Target, a DUF427 domain-containing protein: MPRAVWNGTVIAESPTTIVVEGNHYFPPESVRREYLRDSQTHTVCPWKGTASYYDVVVNGQVNRDAAWYYPTPKEAARQIAGYIAFWRGVRIEV

Starting design, an 89-residue minibinder: DEEELEEIGEELKEFVKENYEELEELKEEGILEEKSVNVKGKKWTPVNLEDEGDIKYIYFFYRDEDNQFYYIEFKIEDGKITFNIYFSP

A model of the two together, with the target as the first chain:
Amino acid sequence: MPRAVWNGTVIAESPTTIVVEGNHYFPPESVRREYLRDSQTHTVCPWKGTASYYDVVVNGQVNRDAAWYYPTPKEAARQIAGYIAFWRGVRIEV
Amino acid sequence: DEEELEEIGEELKEFVKENYEELEELKEEGILEEKSVNVKGKKWTPVNLEDEGDIKYIYFFYRDEDNQFYYIEFKIEDGKITFNIYFSP
Repeated sequence: MPRAVWNGTVIAESPTTIVVEGNHYFPPESVRREYLRDSQTHTVCPWKGTASYYDVVVNGQVNRDAAWYYPTPKEAARQIAGYIAFWRGVRIEV
Repeated sequence: DEEELEEIGEELKEFVKENYEELEELKEEGILEEKSVNVKGKKWTPVNLEDEGDIKYIYFFYRDEDNQFYYIEFKIEDGKITFNIYFSP
């Protein structure tokens, strides 16, 4: 079962992730929101749309912009609308 | 670097010109991403293609050693191909 782990803590775990471009996108209900902090960072993917970000915060340690999601993706990526993916040292254990 | 990415875009543009119809077929078959191409030692993977009648788009993707994501968007309109470069996951 896929799970996202950072700093010894499971941030998300779900059997129903969607894999796009090699990234596991977790259902929003599977993500432990107490470890996420809003970020003002946005980037544009030309075919998925505008990505929004969270920082991952565990035990007072901050991993800036370590999670991203597409709240309003373009049509071709609508299946991952609101799903959350991780990078920047967050490990995906399958 | 930015100059290298522009050179890659120009080289991929020729690949797009020569292979667009095959790429459309591969997308319809669900195997578009299998037609990767190496340019300047980097593996560029076609990840999506959109056909809006008079305007066509194709998107290539590269992930570097630091897990940074790069996209090159090709726009095909009136027999001309132009491209833009994006940095996003």

The site centred on the target's Thr43 to Lys48, including the loop residues Pro46 and Trp47. It also took in polar Glu21 and Asn23 and an aromatic group of Tyr53, Trp68 and Trp87. The binder met it with strands 2 to 5 and its C-terminal tail. All structures and binding effects here came from computation, not from experiment.

## Variant 1: Asn48Trp

Asn48Trp, on binder strand 2, came out far behind the starting design in the prediction. The asparagine had rested against target Trp47. Tryptophan may have been too bulky there, but the variant could not be placed reliably enough to tell.

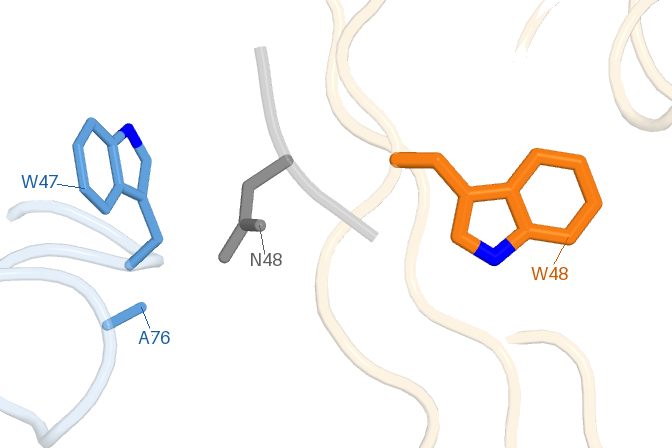
Asn48Trp near target Trp47 and Ala76, with the old side chain gray, the new one orange and target residues blue. The close-ups each come from a single predicted structure, whose polar contacts are dashed; a bond that most other predictions lack is treated as absent in the text.

## Variant 2: Asn48Ile and Arg63Lys

Pairing Asn48Ile with Arg63Lys also fell far behind. Isoleucine made no lasting contact with the target. On strand 3, arginine had hydrogen-bonded to the target's Glu21 backbone and Asn23, whereas lysine, with fewer hydrogen-bond donors, only grazed them. Either loss could have mattered.

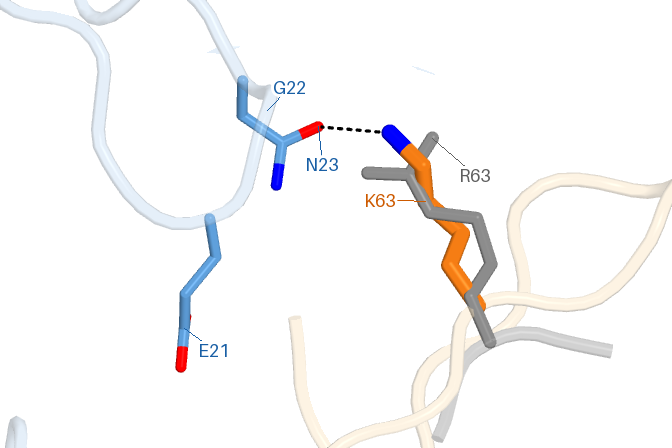
Arg63Lys with target Glu21, Gly22 and Asn23.

## Variant 3: Tyr71Phe and Pro89Leu

The prediction put Tyr71Phe with Pro89Leu behind the start. The terminal leucine kept proline's contacts. On strand 4, phenylalanine preserved the ring packing but lost the hydrogen bonds to target Glu21 and Lys48. The missing hydroxyl was the likelier cause, though it was not tested alone.

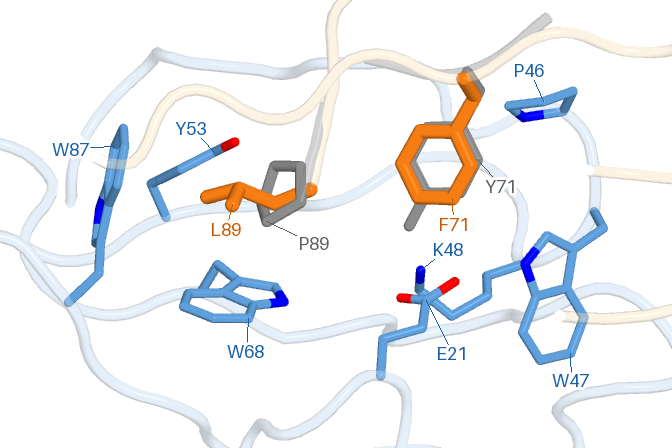
Pro89Leu and Tyr71Phe with target Glu21, Pro46, Trp47, Lys48, Tyr53, Trp68 and Trp87.

## Variant 4: Phe61Ile and Asn67Gln

Phe61Ile plus Asn67Gln came out about level and was not kept. Isoleucine on strand 3 only brushed target Glu21, where the ring had packed, and binder position 67 stayed at the fringe of target Trp87.

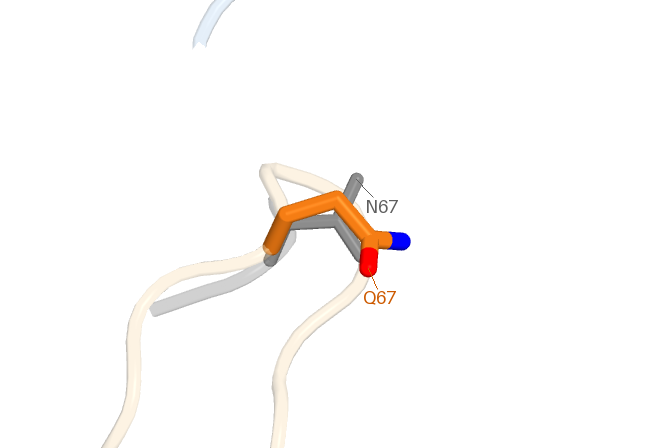
Asn67Gln, with no target residue near enough to draw.

## Variant 5: Tyr86Pro

Tyr86Pro landed far behind, with no reliable binding pose. The tyrosine on strand 5 had covered target Val44 and Pro46. Proline removed the aromatic ring and a backbone NH, so it may have disturbed both the packing and the strand.

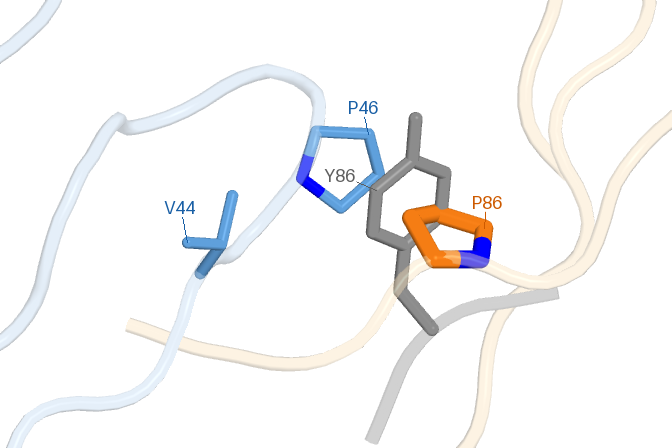
Tyr86Pro laid onto the earlier design's pose, with target Val44 and Pro46.

## Variant 6: Gln68Asn and Ser88Met

Together, Gln68Asn and Ser88Met trailed far behind the start. Asparagine lost a marginal contact with target Trp87. In the tail, methionine lay against target Val44, Cys45 and Pro46 but gave up serine's hydrogen bond to Thr43. Binder Tyr71 and Glu73 also lost contact with target Pro46, suggesting that the longer side chain crowded its neighbours.

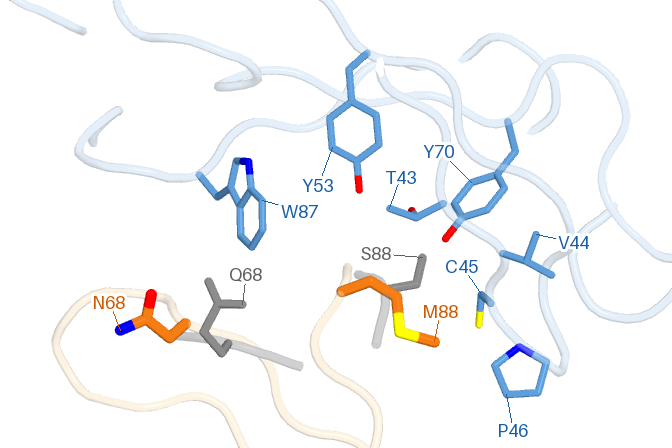
Ser88Met and Gln68Asn with target residues including Thr43, Val44, Cys45, Pro46 and Trp87.

## Variant 7: Tyr86Asn and Phe87Met

Tyr86Asn with Phe87Met came out far behind and gave no dependable pose. Binder Phe87 had hardly touched the target, so losing the tyrosine over target Val44 and Pro46 seemed the more plausible cause.

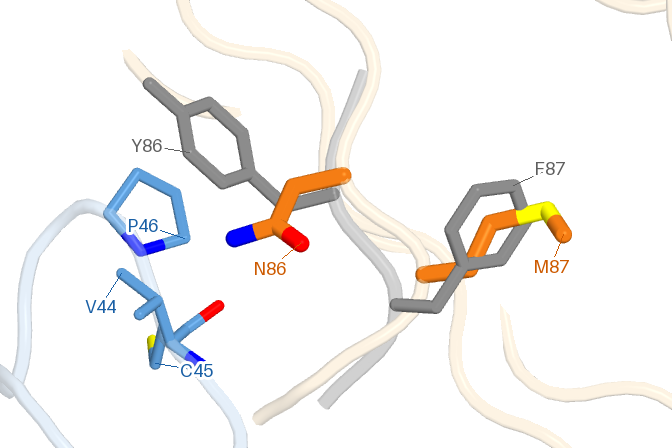
Tyr86Asn and Phe87Met laid onto the earlier design's pose, with target Val44, Cys45 and Pro46.

## Variant 8: Glu73Val

Glu73Val, on strand 4, dropped far behind in the prediction. Valine still touched target Pro46, as glutamate had, so the local contact did not explain the result. Some packing was lost elsewhere, including binder Tyr86 against target Val44.

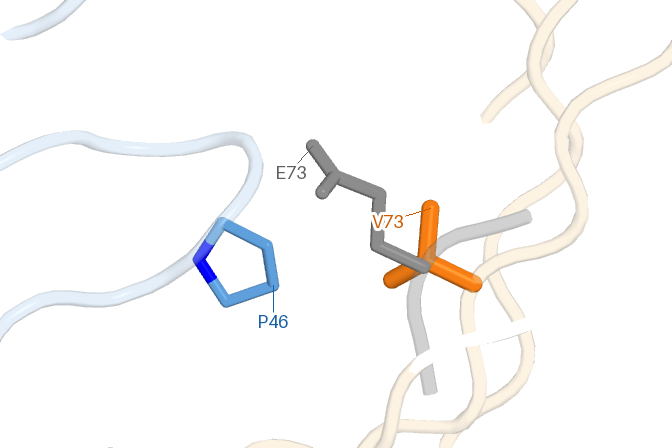
Glu73Val beside target Pro46.

## Variant 9: Tyr71Lys and Glu73Tyr

Combining Tyr71Lys and Glu73Tyr left the design behind the start. Lysine formed a salt bridge with target Glu21, but it sat near the like-charged Lys48 and lacked the ring's packing on Cys45, Pro46 and Trp47. The new tyrosine hydrogen-bonded to target Glu21 instead of touching Pro46, and the whole binder shifted.

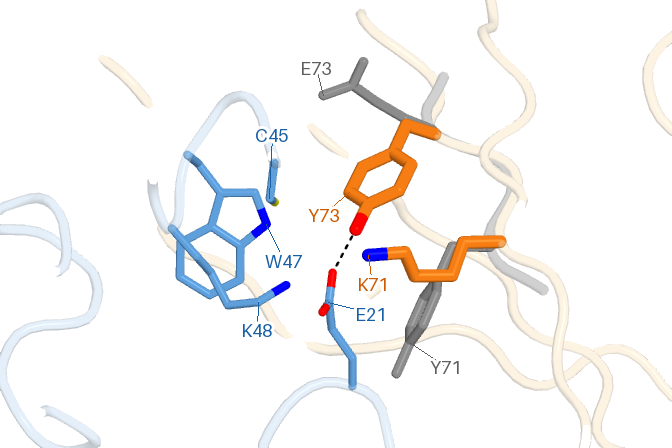
Tyr71Lys and Glu73Tyr, with the old binder laid onto the new pose, near target Glu21, Cys45, Trp47 and Lys48.

## Variant 10: Asn48Met

Asn48Met came out ahead in the prediction and became the current lead. Methionine kept the contact with target Trp47 and also reached Ala76. Its flexible, unbranched side chain probably fitted this nonpolar spot more easily than tryptophan or isoleucine had.

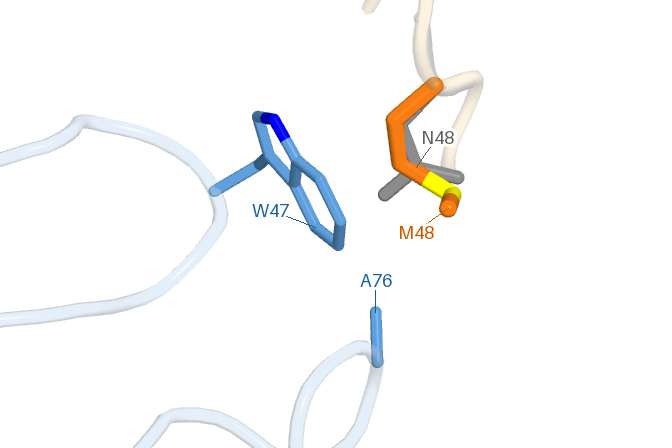
Asn48Met with target Trp47 and Ala76.

## Variant 11: Gln68Glu and Phe69Gln

Adding Gln68Glu and Phe69Gln on strand 4 moved the design ahead again, and both joined Met48 in the current lead. Where glutamine had only skimmed target Trp87, Glu68 formed a salt bridge with target Arg88. Binder position 69 traded packing on target Trp68 and Trp87 for a hydrogen bond to Asn23. Polar partners appeared to suit this patch, although the two contributions could not be separated.

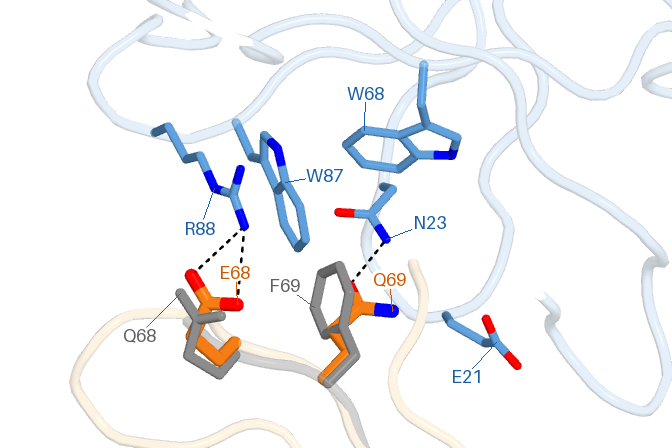
Phe69Gln and Gln68Glu with target Glu21, Asn23, Trp68, Trp87 and Arg88.

## Variant 12: Tyr86Glu

Tyr86Glu finished far behind the current lead. Glutamate still reached target Pro46 but not Val44, and binder Ser88 lost its packing on target Thr43 and Val44. A carboxylate was probably a poor cover for this nonpolar surface.

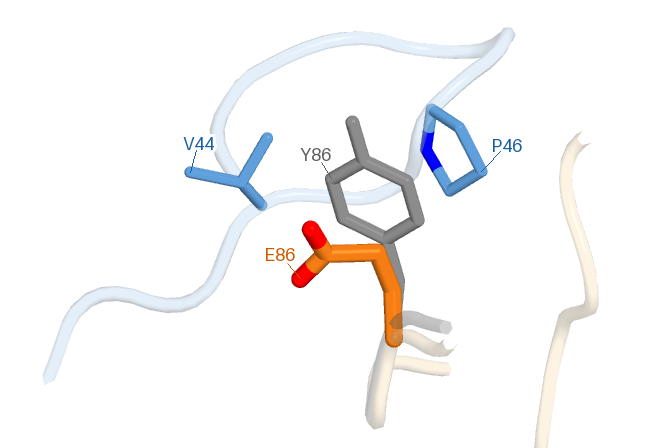
Tyr86Glu with target Val44 and Pro46.

## Variant 13: Glu52Lys and Tyr86Glu

With Glu52Lys alongside it, Tyr86Glu again came out far behind. Binder loop position 52 had no stable target contact with either charge. The same packing losses recurred, and binder Arg63 also lost its hydrogen bond to target Asn23.

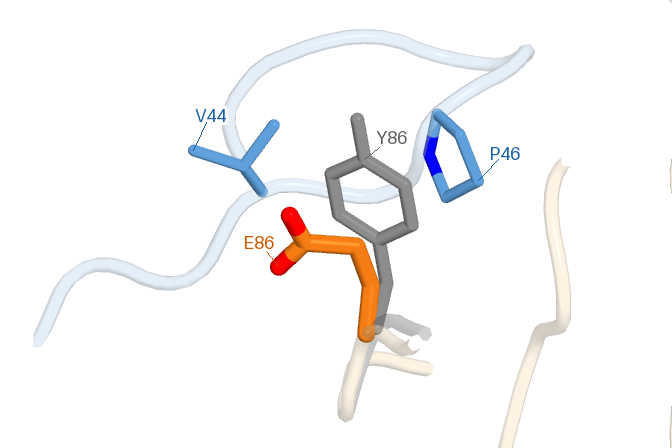
Tyr86Glu in this variant, beside target Val44 and Pro46.

## Variant 14: Met48Pro and Tyr71His

Met48Pro plus Tyr71His fell behind the current lead. Proline gave up methionine's contacts with target Trp47 and Ala76. Histidine kept the hydrogen bond to target Glu21, but the smaller ring neither bonded to Lys48 nor packed against Trp47. Both mutations thus withdrew from the same tryptophan.

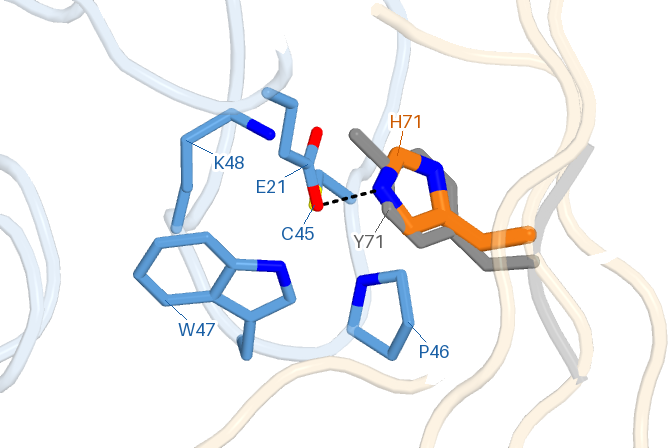
Tyr71His with target Glu21, Cys45, Pro46, Trp47 and Lys48.

## Variant 15: Met48His and Phe87Val

The prediction placed Met48His with Phe87Val about even with the current lead, which stayed unchanged. Histidine touched target Trp47 and Ala76 as methionine had, and valine, like phenylalanine, only grazed target Thr43 and Val44.

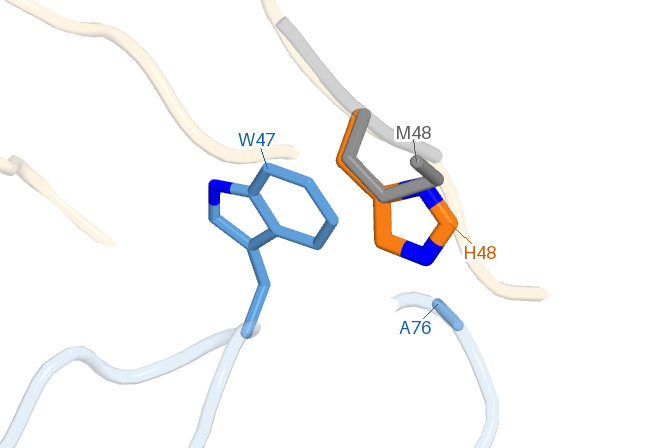
Met48His with target Trp47 and Ala76.

## Variant 16: Glu73Tyr and Asp78Asn

Glu73Tyr and Asp78Asn together ended far behind. Tyrosine kept the contact with target Pro46, and binder loop position 78 stayed off the interface. However, binder Tyr71 lost its hydrogen bond to target Glu21, and binder Glu68 its salt bridge to target Arg88. The added bulk may have unsettled strand 4's fit.

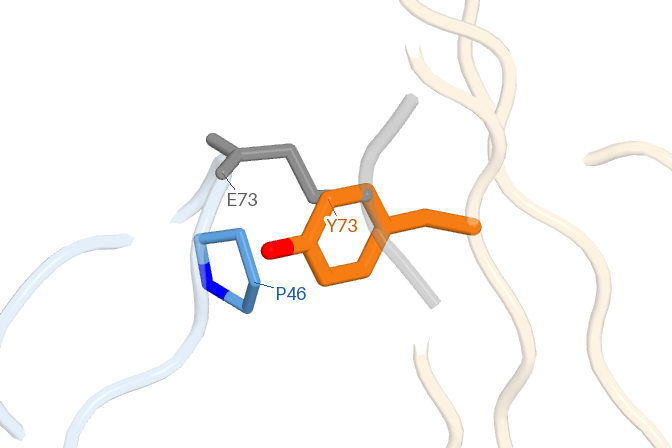
Glu73Tyr beside target Pro46.

## Variant 17: Glu34Asp and Met48His

Glu34Asp with Met48His came out ahead, and both were kept. Binder loop position 34 made no steady contact before or after, while histidine held on to target Trp47 but not Ala76. Elsewhere, binder Glu68 and Gln69 gained packing on target Trp87, and binder Pro89 lost target Tyr53. These exchanges did not clearly explain the gain, and since Met48His had come out level in another pairing, neither mutation could take the credit alone.

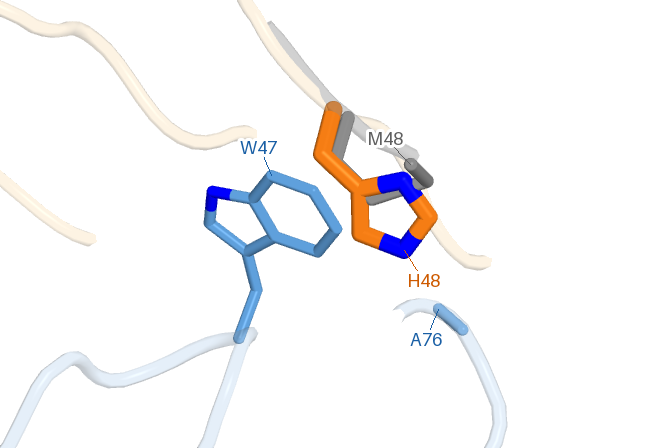
Met48His in this variant, near target Trp47 and Ala76.

## What the target wanted

Variant 17 was the best design overall: DEEELEEIGEELKEFVKENYEELEELKEEGILEDKSVNVKGKKWTPVHLEDEGDIKYIYFFYRDEDNEQYYIEFKIEDGKITFNIYFSP

It carried Glu34Asp, Asn48His, Gln68Glu and Phe69Gln, and came out far ahead of the start in the prediction, with a confidently modelled interface.

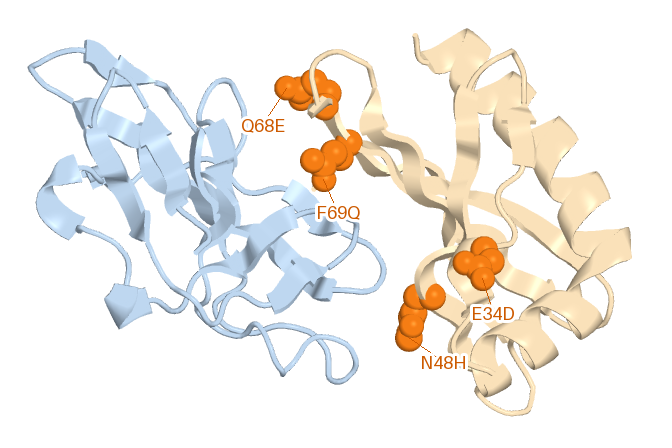
The final complex, with the target pale blue, the binder pale orange and side chains changed from the start as orange spheres.

The predictions favored keeping the binder's core contacts. Tyr71 supplied a ring against target Cys45, Pro46 and Trp47 and a hydroxyl for Glu21 and Lys48. Binder Tyr86 covered target Val44 and Pro46, and every variant replacing it fell far behind. Glutamate was preferred at binder position 73, for unclear reasons. Small, polar Ser88 and hydrogen-bonding Arg63 also looked worth keeping in the binder, though they were changed only in pairs.

The gains came around that core. The predictions favored methionine or histidine at binder position 48, against target Trp47, and the binder pair Glu68 and Gln69, facing target Arg88 and Asn23. They disfavored variants that put proline in the contacting strands, stripped the ring or hydroxyl from binder Tyr71, placed tryptophan or isoleucine at position 48, or added bulk at positions 73 or 88.